Scientist: The starting design is an antibody Fv against a GNAT family acetyltransferase from Oscillospiraceae, possibly just one domain of it.

Target: MFDMQKLVYFTEGNRFAGSHSEGGGLIRYRVEPDRENEKLLAWCWHEDLCFERAKEKSEESFPLTQEGLDALVLWLQERFEEHT

Starting design: VH: QVQLTESGPGLVAPSQSLSITCTVSGFSLTSYRVHWVRQPPGKGLEWLVVIGAVGNAKYNSALKSRLSISKDNSKSQVFLKMNSLQTDDTAMYYCARDTTMDYWGQGTTLTVSS VL: DIELTQSPATLSVTPGDSVSLSCRASQSISILLHWYQQKSHESPRLLIKYASFPHSGIPSRFSGSGSGTDFTLSINSVETEDFGMYFCQQSKSWPTTFGGGTKLEIK

Computed backbone of the complex, before any changes:
């Protein structure tokens, strides 16, 4: 359902931005690795604006592991369902 | 800095209603869900209800008929109402932010006694 | 509803001991398990989120492990300020639920 990169994409230092729309609802999201602290940093918002312009963002951090990435995707699904 | 603060009546007679308020700062109620959780004296934690960013709510099914939750985003306040109070509703009532409950208020005590 | 069973109910230890607290879920919750400490007369505070990821400002003697159904909170070299209640909470499914708690007390 949600477009997401594999864990290795993030352990290599790459950032990702995506979106999902369904039934008139929208979520946009950004994921960045913090390799020094072994985290995945995530933001999401429901405005149709880029990261820099969006005013109402949620944020969370997850372990930089496959289990953490899976939890991040579940977090995005929950935030989308809550907003629709 | 993120803060949550509960306020309520303290003492209420049986069969009456509870109204308590969670006032938040350091984050927007349009971005984070807020939970109510209670703890009877000397006992564990019981989840009551959550209100989400868009104002949707999910309730503990055992208490759903007696609970209602609402919020005022512009005042940064979340409101809990519980009807038909009984003595076993005596507890500390907390509000907490988000799924991981990363920030909690200090709690407000409710005593239900004649 | 997902039931969380914490054991033991009480741990009596001397400062400096290392301890492990157990939380078992009635069905798999992946890593969606969080640990809280509650000292006497205080609000709960988040210690560990997502089974193993420490919350900001939590002392390094606290660590968490597990996934699926079996989870452990470890405290390496218990300090006097660590006595109190410890709760686990799952966020996999609604309703979110808490375990019954483990009391850590001085021997």
């Amino acid at each position: 359902m949600f477009d997401m990169q594999k864990l290795v994409y993030f352990t290599e230092g790459n950032r990702f931005a995506g979106s999902h729309s369904e039934g008139g609802g929208l979520i946009r999201y950004r994921v960045e690795p913090d390799r020094e602290n072994e985290k995945l940093l995530a933001w999401c918002w429901h405005e149709d604006l880029c990261f820099e312009r969006a005013k109402e963002k949620s944020e969370e951090s997850f372990p930089l592991t496959q289990e953490g990435l899976d939890a991040l995707v579940l977090w995005l699904q929950e935030r989308f369902e809550e907003h629709t | 800095q993120v803060q949550l603060t509960e306020s309520g009546p303290g003492l209420v007679a049986p069969s009456q209603s509870l109204s308590i308020t969670c006032t938040v700062s350091g984050f927007s109620l349009t971005s984070y869900r807020v939970h109510w959780v209670r703890q009877p004296p000397g006992k564990g934690l019981e989840w009551l209800v959550v209100i989400g960013a868009v104002g949707n709510a999910k309730y503990n099914s055992a208490l759903k008929s007696r609970l209602s939750i609402s919020k005022d985003n512009s005042k940064s306040q979340v409101f809990l109402k519980m009807n038909s109070l009984q003595t076993d509703d005596t507890a500390m009532y907390y509000c907490a932010r988000d799924t991981t409950m990363d920030y909690w208020g200090q709690g407000t005590t409710l005593t239900v006694s004649s | 509803d997902i039931e969380l069973t914490q054991s033991p109910a009480t741990l009596s230890v001397t400062p400096g001991d290392s301890v492990s607290l157990s939380c078992r879920a009635s069905q798999s919750i992946s890593i969606l398990l969080h640990w809280y400490q509650q000292k006497s007369h205080e609000s709960p505070r988040l210690l560990i989120k997502y089974a193993s990821f420490p919350h900001s400002g939590i002392p390094s003697r606290f660590s968490g492990s597990g996934s699926g159904t079996d989870f452990t909170l470890s405290i390496n070299s218990v300090e006097t300020e660590d006595f109190g209640m410890y709760f686990c909470q799952q966020s996999k499914s609604w309703p979110t639920t808490f375990g019954g708690g483990t009391k850590l007390e001085i021997k």

How does it sit?

Colleague: All structures and all gains, losses or ties here are computed, not measured. Numbering is sequential along each chain; H: and L: mark heavy and light chains, and unprefixed residues are the target's.

The site is largely acidic. CDR-H1 hydrogen-bonds to loop residue Glu56. On a helix, Glu78 and Glu82 form salt bridges with H:Arg33, and Arg79 with H:Asp98. The light chain covers the strand from Glu60 to Pro63 and reaches helical Glu67 and Ala71.

Scientist: What does the opening round's substitution, L:F53V in CDR-L2, do?

Colleague: Predicted binding is much stronger. Phenylalanine lay against Lys39, Ser61 and Pro63; valine meets Phe62 and Pro63, and L:Ile31 now reaches Pro63 too. A compact side chain seems to suit this nonpolar patch, although H:Thr99 loses its hydrogen bond to Glu78. We keep valine.

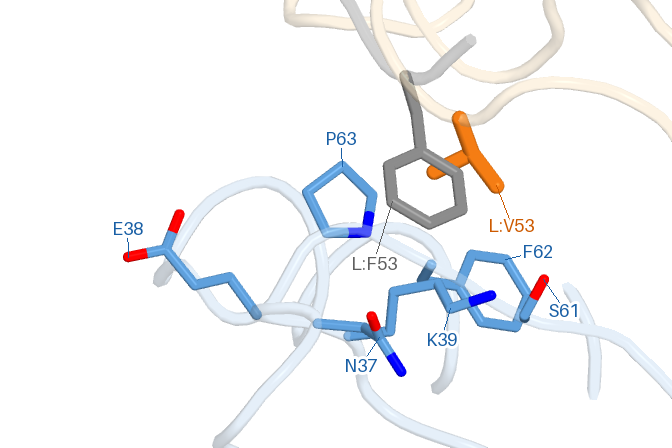
L:F53V beside Lys39, Ser61, Phe62 and Pro63, with the old side chain gray, the new orange and target residues blue. Only one of the repeated predictions is pictured each time, with dashes for its possible hydrogen bonds; the description keeps to bonds found in a majority of the models.

Scientist: And H:A53P, in CDR-H2?

Colleague: The modelled interface improves, so proline stays. Alanine rested on Glu82, while proline also covers His83. Its ring may both fill space and stiffen the loop.

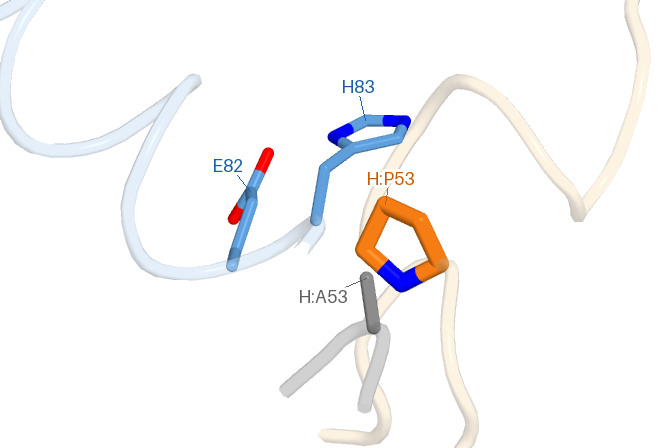
H:A53P beside Glu82 and His83.

Scientist: What about H:P53N at that same position?

Colleague: It underperforms in silico. Asparagine only grazes His46, Arg79 and Glu82, so a more flexible polar residue apparently cannot replace the ring's packing. Proline remains.

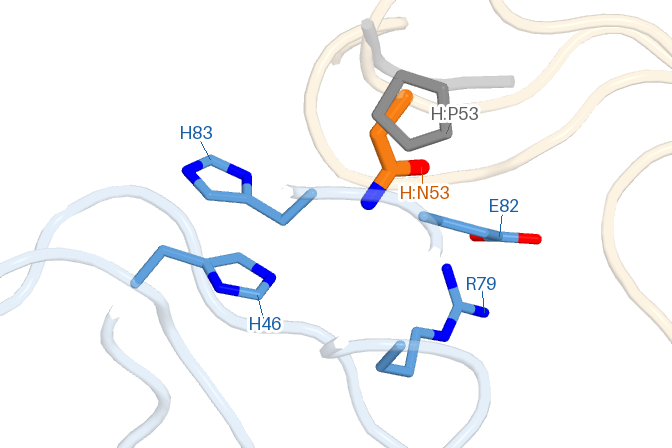
H:P53N near His46, Arg79, Glu82 and His83.

Scientist: How does H:S31L/H:R33K/H:V54K fare?

Colleague: Predicted affinity is higher, making this the best design so far. In CDR-H1, leucine trades serine's hydrogen bond to Glu56 for packing against Glu56 and Lys57. H:Lys33 pairs with both Glu78 and Glu82, where arginine by now held only Glu82, though it too lies near positive Arg79. H:Lys54 rests on His83 as valine did, and H:Thr99 regains Glu78. This round cannot apportion the credit.

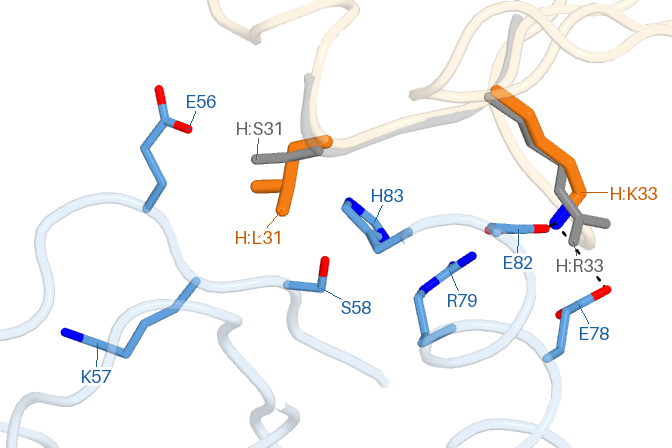
H:S31L and H:R33K with Glu56, Lys57, Glu78, Arg79 and Glu82.

Scientist: What happens with H:K33N/H:D98A/L:I31L?

Colleague: The calculation disfavors it, and we drop it. Asparagine hydrogen-bonds to Glu82 but gives up lysine's salt bridges, and alanine in CDR-H3 loses the one to Arg79. In CDR-L1, leucine leaves Pro63, Glu67 and Ala71 for Leu74. The pose also shifts, so the cause is unclear.

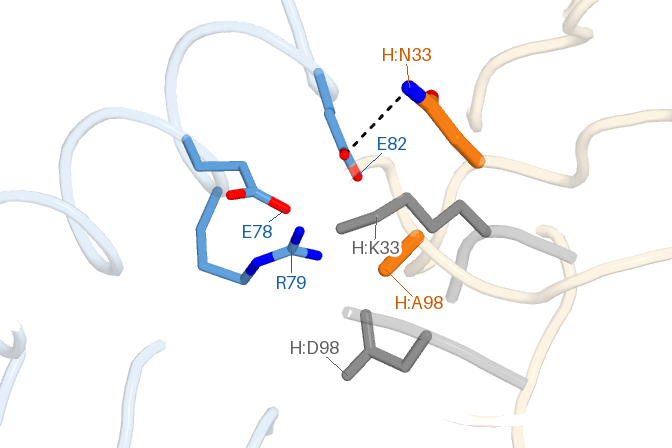
H:K33N and H:D98A near Glu78, Arg79 and Glu82.

Scientist: And L:I31L alone?

Colleague: Predicted binding is far weaker, so isoleucine stays. Leucine again moves to Leu74, H:Lys33 loses Glu78, and L:Lys49 and L:Tyr50 stop packing against Glu60. With size and hydrophobicity unchanged, the likely problem is shape: leucine branches farther from the backbone.

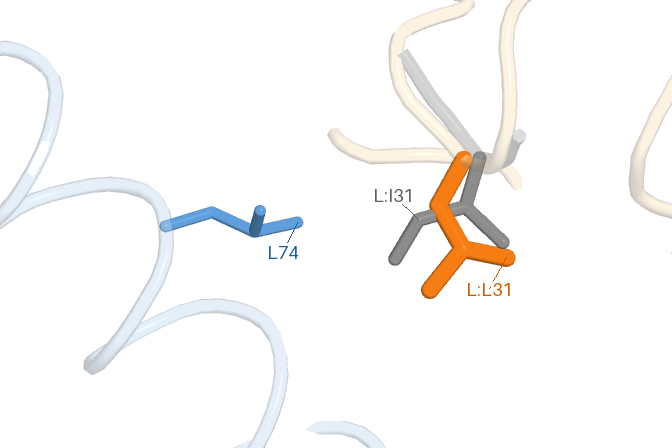
L:I31L near Leu74, with the old binder overlaid on the new pose.

Scientist: What of its neighbor, with L:L32I?

Colleague: Predicted affinity is essentially unchanged. Leucine only brushed Ala71 and Leu74; isoleucine settles against Ala71 without evident benefit. We retain leucine.

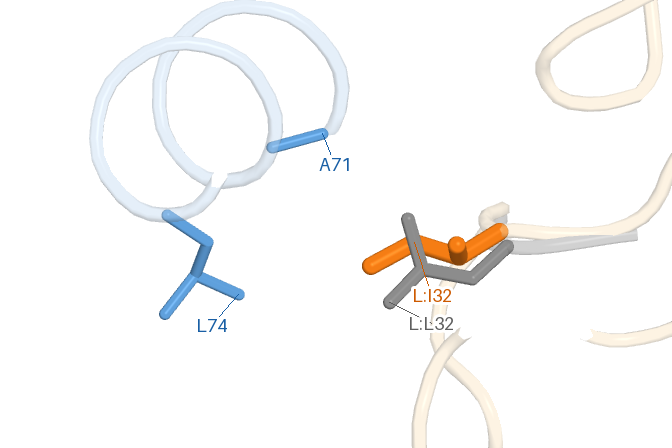
L:L32I beside Ala71 and Leu74.

Scientist: How about the framework substitution L:K49L?

Colleague: It ties in silico, and lysine stays. Leucine still lies against Glu60 but forfeits the salt bridge there and the hydrogen bond to Ser61. Those bonds may barely repay the cost of shedding water.

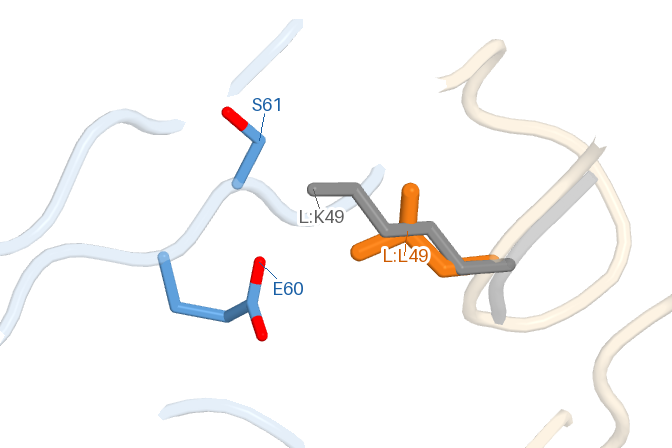
L:K49L beside Glu60 and Ser61.

Scientist: What does H:K33R/H:K54V/L:L32Y do?

Colleague: The modelled interface deteriorates sharply, so none is kept. Arginine holds Glu82 but loses Glu78, valine scarcely reaches Glu82 or His83, and tyrosine leans on Leu74. The pose shifts, taking L:Ile31 off Pro63 and Glu67. Tyrosine's bulk could be responsible, but it isn't tested alone.

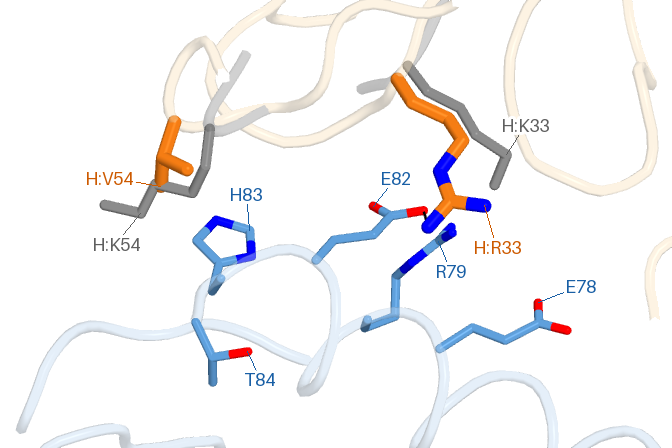
H:K33R and H:K54V near Glu78, Arg79, Glu82 and His83.

Scientist: And L:Y50R, in CDR-L2?

Colleague: Predicted affinity is lower. Arginine keeps tyrosine's packing against Glu60 and Phe62, adding a salt bridge to Glu60 and a hydrogen bond to Ser61's backbone. These contacts don't explain the loss; perhaps an aromatic ring fits better. Tyrosine stays.

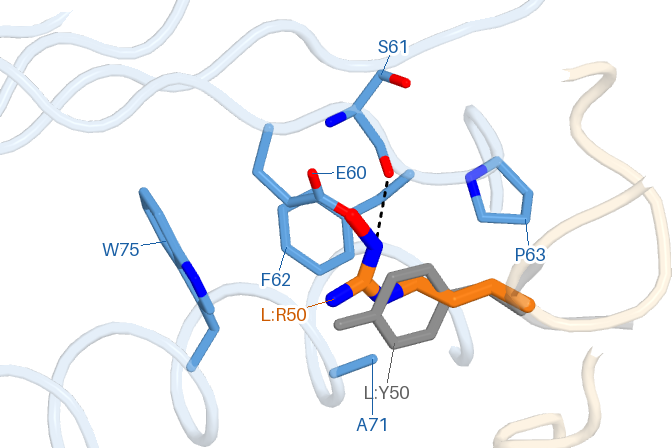
L:Y50R beside Glu60, Ser61 and Phe62.

Scientist: What about L:I31V?

Colleague: The calculation has no real preference, so isoleucine remains. Valine keeps Glu67 while losing Pro63 and Ala71. Like isoleucine, and unlike leucine, it branches at the beta carbon, suggesting that this shape matters more than reach.

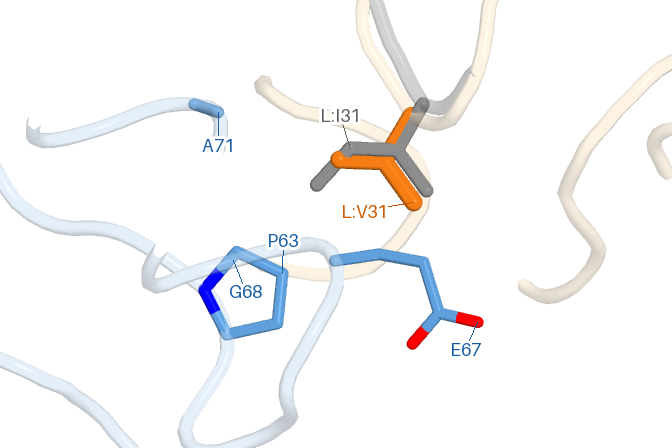
L:I31V near Pro63, Glu67 and Ala71.

Scientist: How does L:V53P come out?

Colleague: Weaker binding is predicted, and we keep valine. Proline touches Lys39 and Pro63 but misses Phe62, as the original phenylalanine did. A new backbone hydrogen bond from L:Pro54 to Lys39 apparently doesn't compensate.

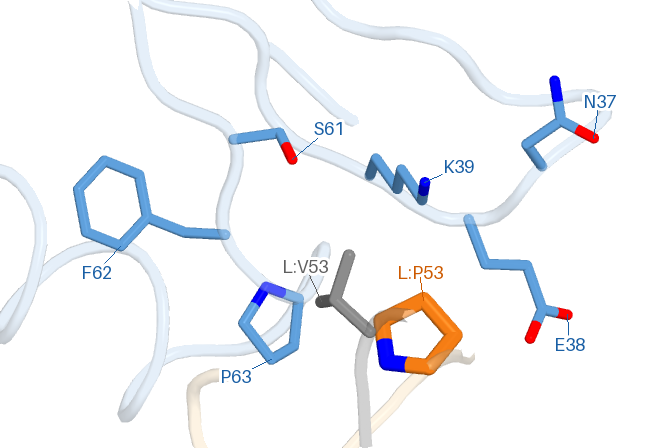
L:V53P beside Lys39, Phe62 and Pro63.

Scientist: And H:S28Y, in CDR-H1?

Colleague: The modelled interface is about as good as before. Serine hardly reached Glu56, whereas tyrosine lies against it. H:Lys54 gains a hydrogen bond to Glu81's backbone, but it and H:Pro53 leave His83, so the changes may cancel. Serine stays.

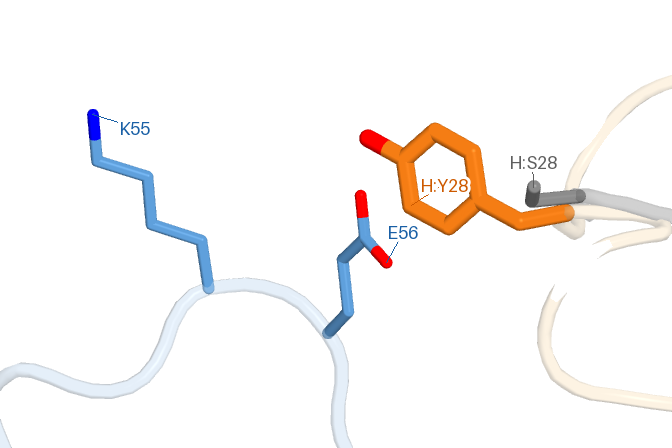
H:S28Y near Lys55 and Glu56.

Scientist: What does H:T30D do in that loop?

Colleague: Predicted binding holds level, and threonine is retained. Aspartate brings negative charge near Glu56 but preserves the backbone hydrogen bond to His83. Water may screen the repulsion.

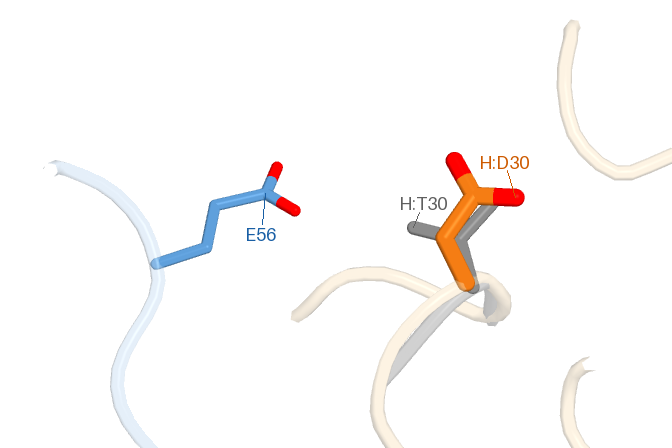
H:T30D near Glu56.

Scientist: And H:K54V by itself?

Colleague: It performs about equally in silico, so lysine stays. Valine packs against Glu82 as well as His83. This suggests that the other substitutions mainly drove both earlier combinations involving this position.

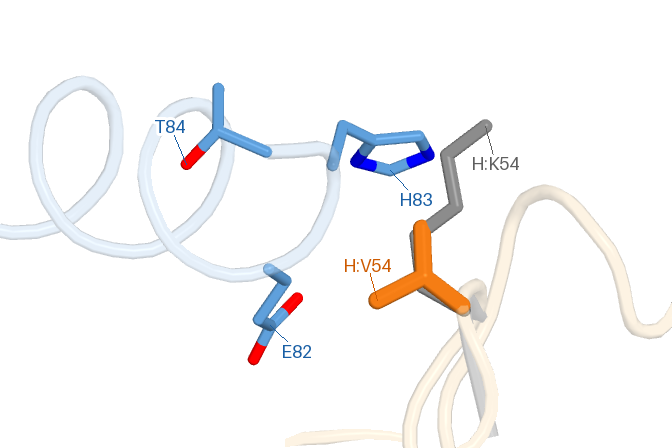
H:K54V beside Glu82, His83 and Thr84.

Scientist: Which design is best overall?

Colleague: The one carrying L:F53V/H:A53P/H:S31L/H:R33K/H:V54K. Its predicted binding is far stronger than the starting design's, and its interface is modelled with confidence.

Final design: VH: QVQLTESGPGLVAPSQSLSITCTVSGFSLTLYKVHWVRQPPGKGLEWLVVIGPKGNAKYNSALKSRLSISKDNSKSQVFLKMNSLQTDDTAMYYCARDTTMDYWGQGTTLTVSS VL: DIELTQSPATLSVTPGDSVSLSCRASQSISILLHWYQQKSHESPRLLIKYASVPHSGIPSRFSGSGSGTDFTLSINSVETEDFGMYFCQQSKSWPTTFGGGTKLEIK

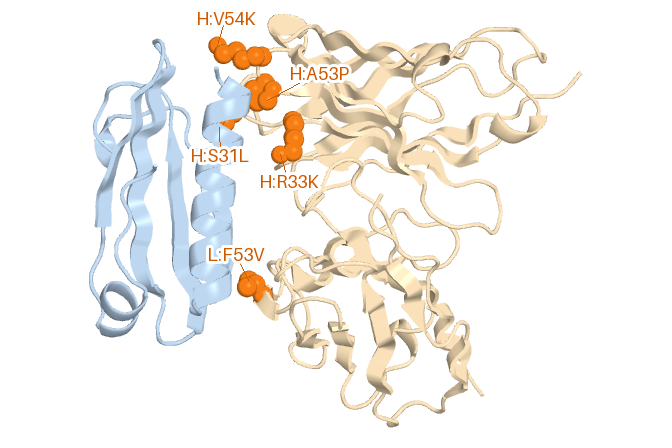
The final complex, with the target pale blue, the binder pale orange and side chains that differ from the start as orange spheres.

Scientist: So what does this target want from a binder?

Colleague: On the light chain, the predictions favor compact L:Val53 against Phe62 and Pro63, aromatic L:Tyr50 over Glu60 and Phe62, and beta-branched isoleucine or valine at L:31 by Glu67.

On the heavy chain, they favor H:Pro53 against Glu82 and His83. They also favor H:Leu31 on Glu56 and Lys57 together with H:Lys33 bridging Glu78 and Glu82, though neither is tested alone. H:Asp98 pairs with Arg79 and H:Thr99 with Glu78, but their individual worth is unresolved. Positions H:28, H:30, H:54, L:32 and L:49 tolerate the single substitutions tried.

The predictions argue against leucine at L:31, phenylalanine or proline at L:53, asparagine at H:53 and arginine at L:50. Even on this acidic surface, they seem to reward a fitting shape more reliably than an added salt bridge.